# Side-chain replacements in a minibinder against tRNA pseudouridine synthase B

The binder covers a broad surface of tRNA pseudouridine synthase B from the Patescibacteria group, where helices, strands and loops present many lysines and arginines among hydrophobic patches and exposed backbone. All structures and binding effects here are computed rather than measured, and they may be mistaken.

Target sequence: MNKTTLLIDKSTGITSFDVIRKLRKKLGIRKMGHAGTLDPLASGLMIIGVNEGTKKLTEYIGMSKVYRAEVQFGIRTDTGDITGKTIEEQECTSSDIVANYKDVLNGLVGKVLLKVPAYSAIKQKGEALYKKARRGEVVNTPTREMEIFWIENAKLSDQNSTDNCPSVAFDIKVSSGSYIRSIAEEIGNRLGIPATLSSLRRTSIGEFQISDVDMVI

Starting binder sequence: DFERQVRRLKRKFRDPKVQEYLDELQRLYRRGASADDFEMLLYRYADFLSPEALEDNQGFLDNFLIKMM

Computed backbone of the complex, before any changes:
Amino acid sequence: MNKTTLLIDKSTGITSFDVIRKLRKKLGIRKMGHAGTLDPLASGLMIIGVNEGTKKLTEYIGMSKVYRAEVQFGIRTDTGDITGKTIEEQECTSSDIVANYKDVLNGLVGKVLLKVPAYSAIKQKGEALYKKARRGEVVNTPTREMEIFWIENAKLSDQNSTDNCPSVAFDIKVSSGSYIRSIAEEIGNRLGIPATLSSLRRTSIGEFQISDVDMVI
Amino acid sequence: DFERQVRRLKRKFRDPKVQEYLDELQRLYRRGASADDFEMLLYRYADFLSPEALEDNQGFLDNFLIKMM
Repeated sequence: MNKTTLLIDKSTGITSFDVIRKLRKKLGIRKMGHAGTLDPLASGLMIIGVNEGTKKLTEYIGMSKVYRAEVQFGIRTDTGDITGKTIEEQECTSSDIVANYKDVLNGLVGKVLLKVPAYSAIKQKGEALYKKARRGEVVNTPTREMEIFWIENAKLSDQNSTDNCPSVAFDIKVSSGSYIRSIAEEIGNRLGIPATLSSLRRTSIGEFQISDVDMVI
Repeated sequence: DFERQVRRLKRKFRDPKVQEYLDELQRLYRRGASADDFEMLLYRYADFLSPEALEDNQGFLDNFLIKMM
């Protein structure tokens, strides 16, 4: 029986295409694809379709996802994550965050309308908008409905980024097509302070779990 | 840029199904579709694409797609 689906734990620092290229070389199989892009910042679960298994990738792309995310308060960047250039910075009062962050997270559960990250929309609509975002100018991006099914295991930390602003880590389950970078910025918006995504790991796609991976790449 | 790379792919892959796929890709791009929409489109056409076409088109998308981060 030929295996047509591989589960990969992608390391940080490489692209989703890097994973495919390495697998093609390792296995000698050219027809393969993945079910959902992970940026170099992110790690975690990738589902790889091999040969006839590529026919099922649309199904996997449409599934819900679970992530472990970390959000750094006090900054906003042009990419919507910590690897971008800072475009907004604010000293924050830790007491306001401590008092309110759980209520803000709980208030996000459900259907939300959020703007697509400026970096992502600019790439889809042309470079002019990307250049405006890099300069800190307001960029109008389309909104998308996202569903947050739950947020669990939230914990504040003082181990990341600036001296005065904490980060928060949490597990989150979302519908397909959700942008965790947009959710990270919205958490900040509801707390009245800039925020950006600082760490991301995908731990499940539908029923598939990170604990079931075939290899790490 | 996106449009230039699509024109390159249209010149390289003359198969009518690849052309149809790339036309739909441009429509998605122009209306600001999500990264998942782009990936679903590519894999809907997977049975009609040669291994080389699938590989090249996926590589292109990875370079330009919106990330879930």

The 69-residue binder meets this surface mainly through its third and fourth helices and adjoining loops. Each variant is built from and compared with the reference, the best design up to that point. Replacements are always in the binder.

## 1. Position 46

Isoleucine is put in place of Ala46, a helix 3 residue that only grazes the target's Lys31 and Thr54. According to the model, this likely enhances binding greatly, and the variant becomes the reference.

Ile46 packs against both residues, probably filling space that a methyl group leaves open. The pose also shifts, and binder Gln58 gains a hydrogen bond to the backbone of target Met32, so the benefit may extend beyond local packing.

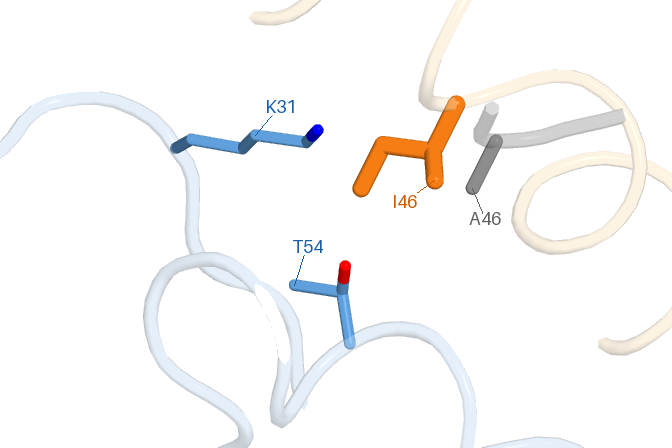
Isoleucine in place of Ala46 beside target Lys31 and Thr54, with the old side chain gray, the new one orange and target residues blue. These views use one predicted model apiece and draw its polar contacts as dashes; the discussion ignores those that don't recur across predictions.

## 2. Positions 30, 34 and 51

This variant has leucine in place of Arg30, arginine in place of Ser34 and phenylalanine in place of Pro51. Binder Arg30, in helix 2, has no steady contact; Ser34, in a loop, brushes target Tyr119, Arg144 and Tyr179; Pro51, in helix 4, rests on target Arg30. The combination is predicted to help binding, and all three replacements are carried forward.

Leu30 only skims target Lys123. Arg34 packs on target Arg144 despite their like charges and hydrogen-bonds to the backbone of Glu145, while Phe51 spans target Arg24 and Arg30. Either of these two could explain the gain, but neither is isolated.

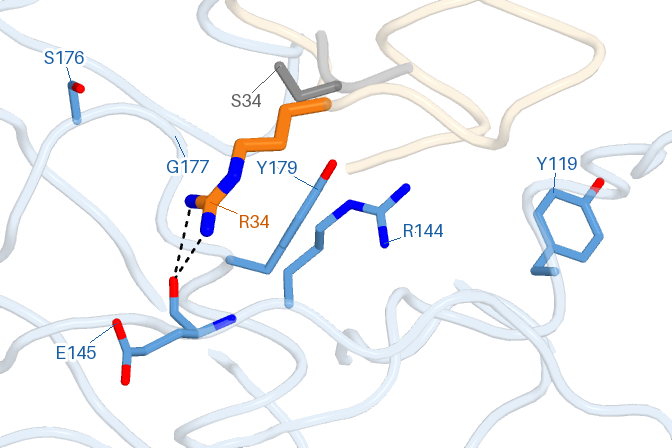
Arginine in place of Ser34, with target Tyr119, Arg144, Glu145 and Tyr179.

## 3. Positions 30, 34 and 51 again

Arginine returns in place of Leu30 and serine in place of Arg34, with another serine in place of Phe51. The outgoing residues touch target Lys123, the Arg144–Glu145 strand, and Arg24 and Arg30, respectively. Introduced together, the replacements impair predicted binding.

Ser34 loses the bond to the strand, and Ser51 reaches target Arg30 but not Arg24. The small side chains probably cover too little, though their shares cannot be separated.

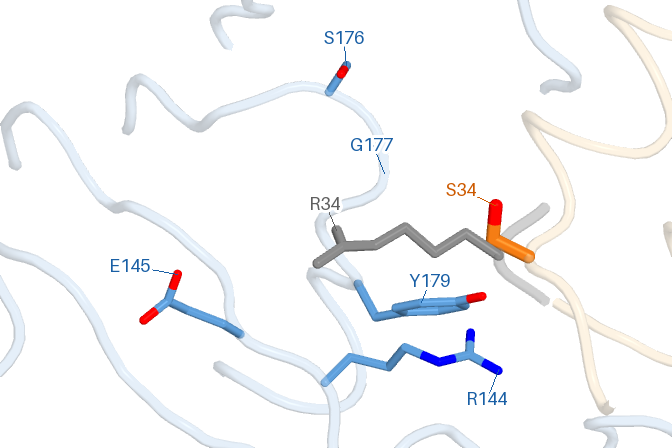
Serine in place of Arg34, with target Arg144, Glu145 and Tyr179.

## 4. Position 47

Consider glutamate in place of Asp47, which forms a salt bridge from helix 3 to target Lys31. It is expected to hurt binding severely.

Glu47 keeps the salt bridge, so the contacts do not explain the loss.

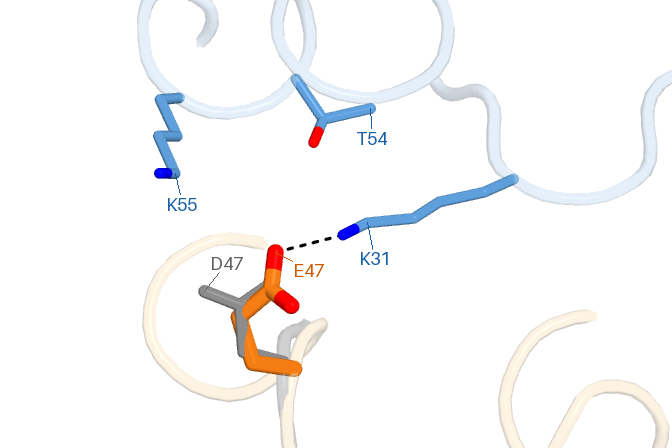
Glutamate in place of Asp47, with target Lys31, Thr54 and Lys55.

## 5. Position 58

Glutamate goes in place of Gln58, a helix 4 residue that packs on target Phe17 and hydrogen-bonds to Arg24 and the Met32 backbone. The computed effect is a probable large impairment.

Glu58 stays on Phe17 and forms a salt bridge with Arg24, but the backbone bond disappears, as does binder Glu55's salt bridge to Arg24. A carboxylate cannot donate a hydrogen bond as an amide can, which plausibly outweighs the favorable charge.

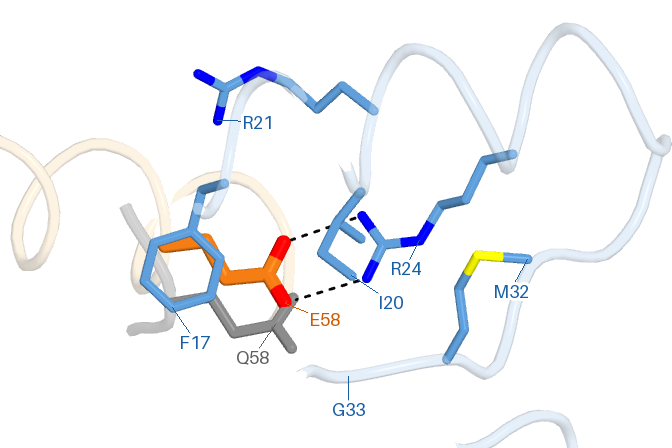
Glutamate in place of Gln58, with target Phe17, Arg24 and Met32.

## 6. Position 62

Glutamine is tested in place of Asp62, which lies in helix 4 against target Ser16 and Phe17. The model indicates that this likely diminishes binding sharply.

Gln62 keeps Phe17 and hydrogen-bonds to target Asp18 and Arg21, but leaves Ser16. Binder Asp36 also loses its bond to target Ser176. The shorter aspartate may simply fit better here.

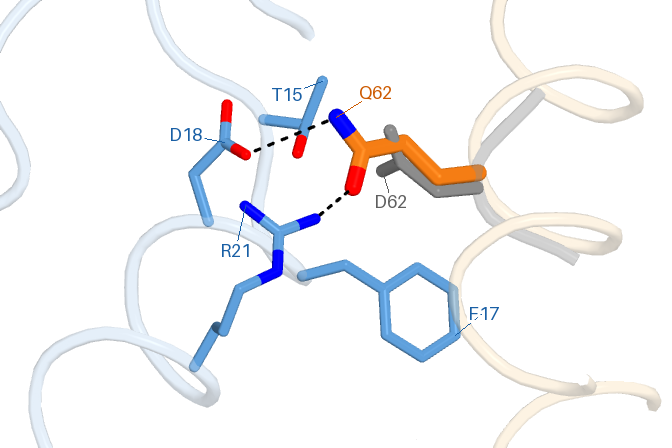
Glutamine in place of Asp62, with target Phe17, Asp18 and Arg21, and the old binder laid onto the new pose.

## 7. Positions 29, 32 and 47

The replacements are proline in place of Tyr29, alanine in place of Gly32 and asparagine in place of Asp47. Tyr29, in helix 2, packs on target Lys123; the backbone of loop residue Gly32 bonds to target Arg144; Asp47 pairs with target Lys31. The set is predicted to hurt binding badly.

No reliable pose emerges, so new contacts cannot be read. Proline may disrupt the helix, alanine may strain the loop, and asparagine removes a charge; any could be responsible.

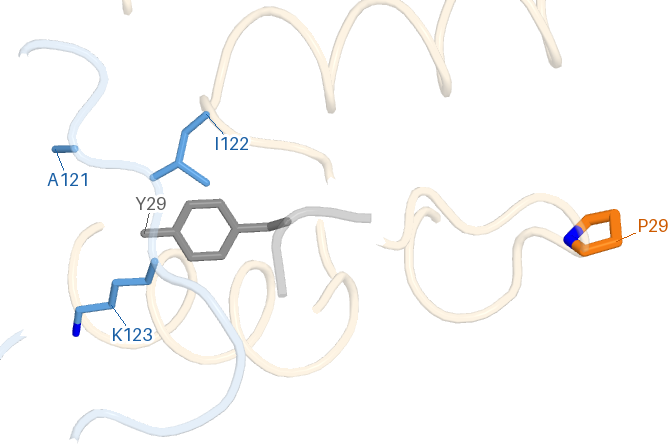
Proline in place of Tyr29, with target Ala121, Ile122 and Lys123, and the variant laid onto the earlier design's pose.

## 8. Positions 51, 62 and 65

Helix 4 receives isoleucine in place of Phe51, glutamate in place of Asp62 and histidine in place of Leu65. The old residues touch target Arg24 and Arg30, Ser16 and Phe17, and, faintly, Thr37. In this binder, the combination greatly impairs modelled binding.

Ile51 exchanges Arg24 for target Lys31, and His65 remains marginal. Glu62 bonds to target Thr15 and Arg21 but approaches the like-charged Asp18. A longer residue at 62 again accompanies a loss, although it is not isolated here.

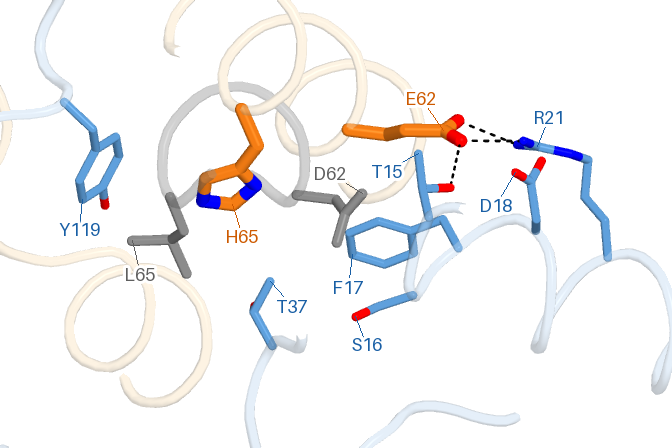
Glutamate in place of Asp62 and histidine in place of Leu65, with target Thr15, Phe17, Asp18, Arg21 and Thr37.

## 9. Positions 3 and 29

Take tryptophan in place of Glu3, which grazes target Lys123 from helix 1, and leucine in place of Tyr29, which packs on that lysine. The pair is expected to hurt binding heavily.

Trp3 finds no steady partner, and Leu29 packs on target Tyr119 instead. Leaving Lys123 uncovered may contribute, but neither replacement is tested alone.

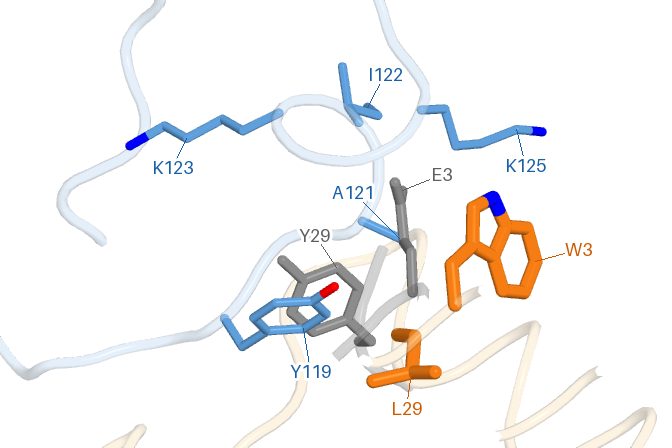
Leucine in place of Tyr29 and tryptophan in place of Glu3, with target Tyr119 and Lys123.

## 10. Positions 40 and 66

This variant has lysine in place of Met40, which packs from helix 3 on target Thr58 and Ile61, and glutamine in place of Ile66, a C-terminal loop residue on target Thr15, Asp39 and Pro40. The computed result is a probable improvement, and both enter the reference.

Lys40 preserves methionine's packing, presumably through its aliphatic stem, while Gln66 keeps only Asp39. Neighboring binder Lys67 now forms salt bridges with target Asp39 and Asp81 and packs on Thr79. This may account for the gain, though neither replacement can take sole credit.

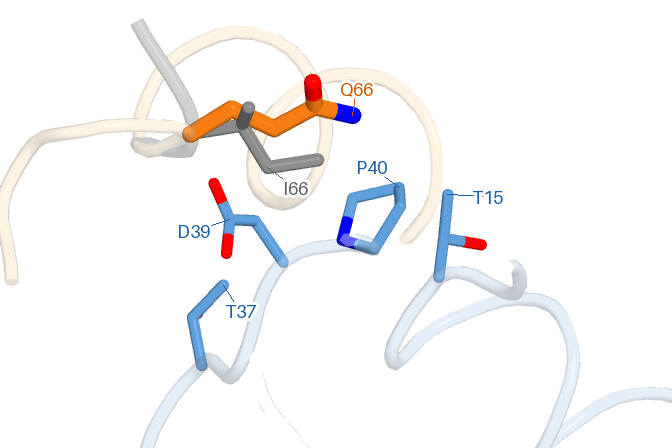
Glutamine in place of Ile66, with target Thr15, Asp39 and Pro40.

## 11. Position 39

Aspartate is put in place of Glu39, a helix 3 residue that packs on target Gly36 and hydrogen-bonds to the backbone and side chain of Thr37. By the model's account, this likely diminishes binding a great deal.

Asp39 of the binder only brushes that loop, and Lys67 loses its salt bridges. With one methylene fewer, the carboxylate apparently falls short of Thr37.

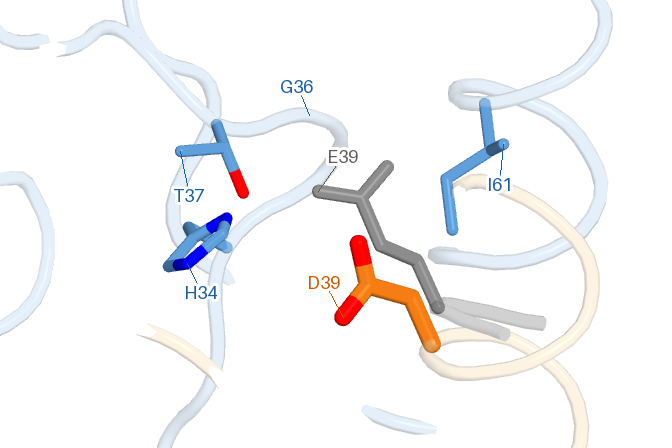
Aspartate in place of Glu39, with target His34, Gly36, Thr37 and Ile61.

## 12. Positions 1 and 38

Tyrosine goes in place of both Asp1, at the N-terminus, and Phe38, in helix 3; neither has a steady target contact. The change is predicted to hurt binding.

Neither tyrosine engages the target, and binder Met69 loses a backbone bond to target Ile180. Any link is indirect, and the cause remains unclear.

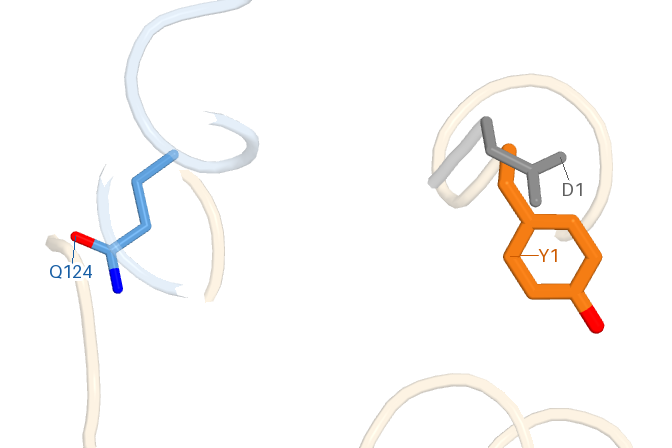
Tyrosine in place of Asp1, with target Gln124.

## 13. Position 51

Tyrosine is tested in place of Phe51, which covers target Arg24 and Arg30. Introduced alone, it impairs predicted binding.

Tyr51 retains only Arg30, and the distant salt bridges of binder Lys67 vanish. Like proline, serine and isoleucine here, tyrosine misses Arg24, suggesting that spanning both arginines matters.

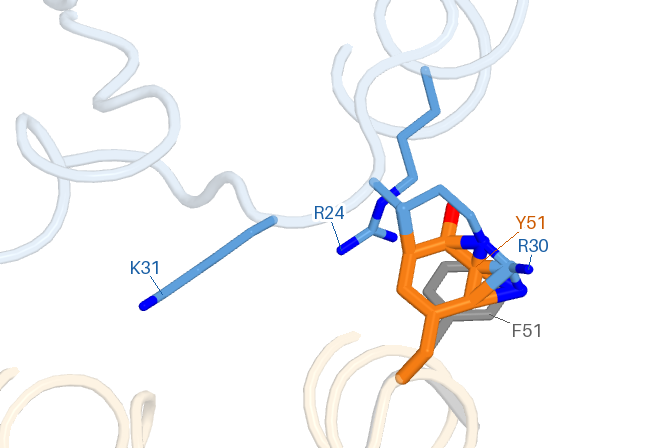
Tyrosine in place of Phe51, with target Arg24, Arg30 and Lys31.

## 14. Position 65

Consider aspartate in place of Leu65, which has only a glancing contact with target Thr37. It is expected to hurt binding severely.

Asp65 merely skims target Ser120, while binder Gly32, Arg34 and Asp36 lose hydrogen bonds to target Arg144, Glu145 and Ser176. Leucine may support the binder's own structure, a role ill suited to a charged residue that favors helices poorly.

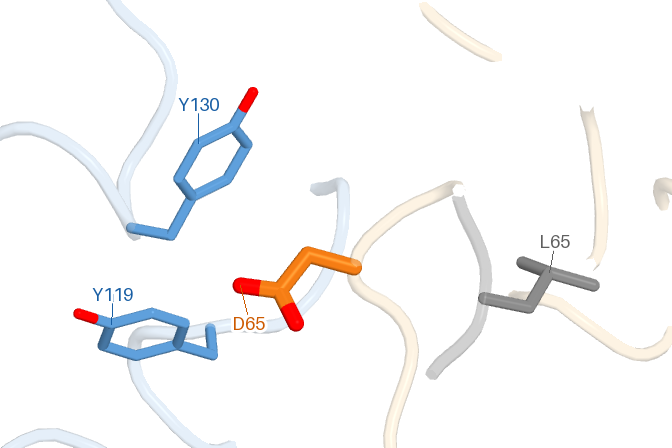
Aspartate in place of Leu65, with target Tyr119 and Tyr130, and the old binder laid onto the new pose.

## 15. Positions 34, 51 and 68

Valine goes in place of both Arg34 and Phe51, and glutamate in place of Met68. Arg34 holds the target's Arg144–Glu145 strand, Phe51 covers target Arg24 and Arg30, and Met68, in the C-terminal loop, packs on target Tyr179. The computed outcome is a probable large impairment.

Val34 trades the strand for Tyr179, Val51 misses Arg24, and Glu68 only grazes target Tyr119. Each gives up a contact, so the loss may be shared.

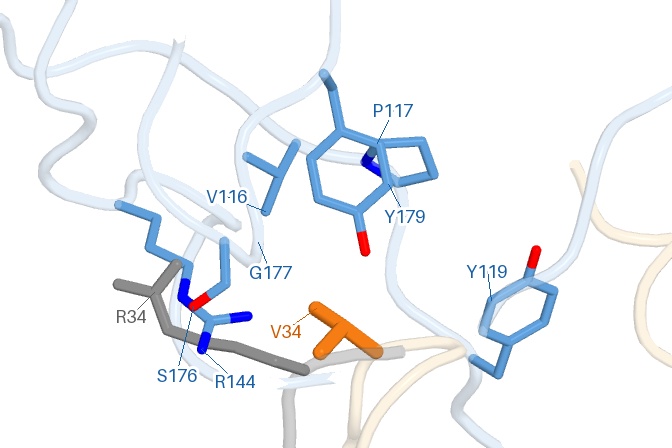
Valine in place of Arg34, with target Tyr119, Arg144 and Tyr179.

## 16. Position 67

Arginine is put in place of Lys67, which pairs with target Asp39 and Asp81, packs on Thr79, hydrogen-bonds to Thr83 and lies near the like-charged Arg181. The model suggests essentially no effect on binding, and the reference keeps lysine.

Arg67 retains the Thr79, Asp81 and Thr83 contacts, adds packing on Arg181, and bonds to Asp39 through backbone instead of a salt bridge. Either cation seems to suit this acidic patch.

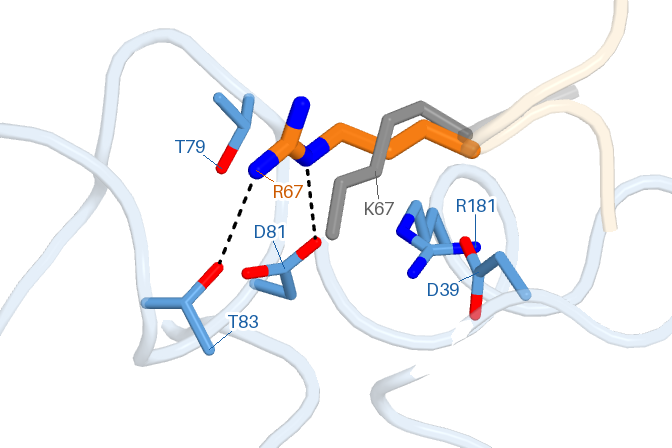
Arginine in place of Lys67, with target Asp39, Thr79, Asp81, Thr83 and Arg181.

## 17. Positions 31, 54 and 67

Phenylalanine goes in place of both Arg31 and Leu54, and tyrosine in place of Lys67. Arg31, in helix 2, has no steady contact; Leu54, in helix 4, brushes target Arg24 and Arg30 through Met32; Lys67 occupies the acidic patch. The combination is predicted to hurt binding.

The Phe31 backbone bonds to target Arg144, and Phe54 stays marginal. Tyr67 packs on target Thr79 and Tyr119 but forms no salt bridges, a plausible cause that this variant does not isolate.

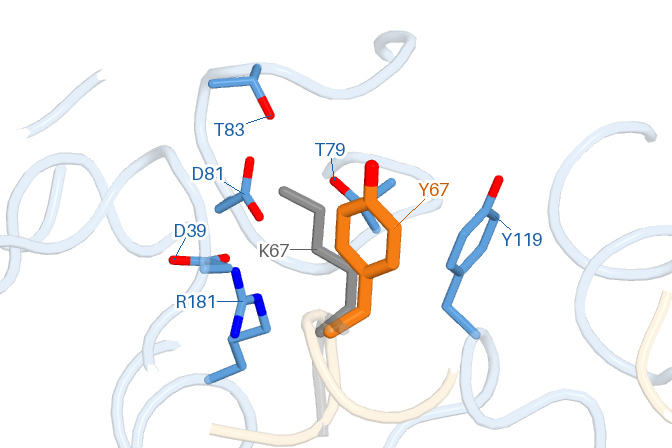
Tyrosine in place of Lys67, with target Asp39, Thr79, Asp81 and Tyr119.

## The best design and what the target favors

Variant 10 is the best overall, with a confidently modelled interface and far better predicted binding than the start. It carries the replacements Leu30, Arg34, Lys40, Ile46, Phe51 and Gln66.

Final binder sequence: DFERQVRRLKRKFRDPKVQEYLDELQRLYLRGARADDFEKLLYRYIDFLSFEALEDNQGFLDNFLQKMM

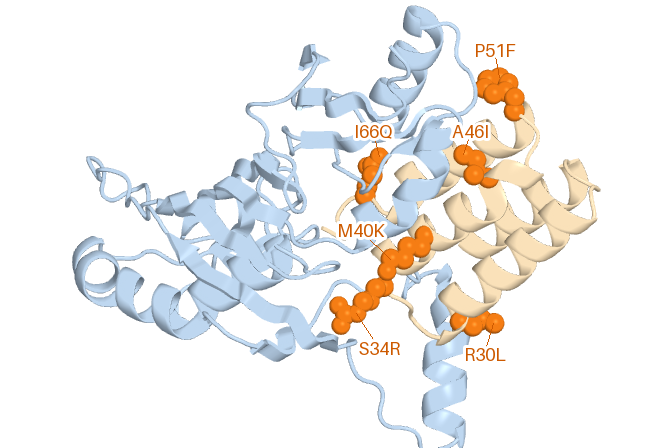
The whole final complex, with the target pale blue, the binder pale orange and side chains that differ from the start as orange spheres.

In helix 3, the predictions favor isoleucine at 46 against target Lys31 and Thr54, a glutamate at 39 long enough to reach target Thr37, and aspartate at 47 opposite target Lys31. Binder Tyr43 and Lys40 cover the patch around target Ile61, although Tyr43 is never varied. In helix 4, they favor phenylalanine at 51 across target Arg24 and Arg30, an amide at 58 for the target's Met32 backbone, a short aspartate at 62 beside target Phe17, and leucine at 65.

In the loops, lysine or arginine at 67 suits the target's acidic patch. Arginine at 34 along the target's Arg144–Glu145 strand is also favored, though only in combined replacements.

The predictions argue against changing the length of the acidic residues at 39, 47 and 62, adding negative charge at 58 or 65, and assuming that residues with little target contact are free to change. On this surface, reach and hydrogen-bond geometry appear to matter as much as complementary charge.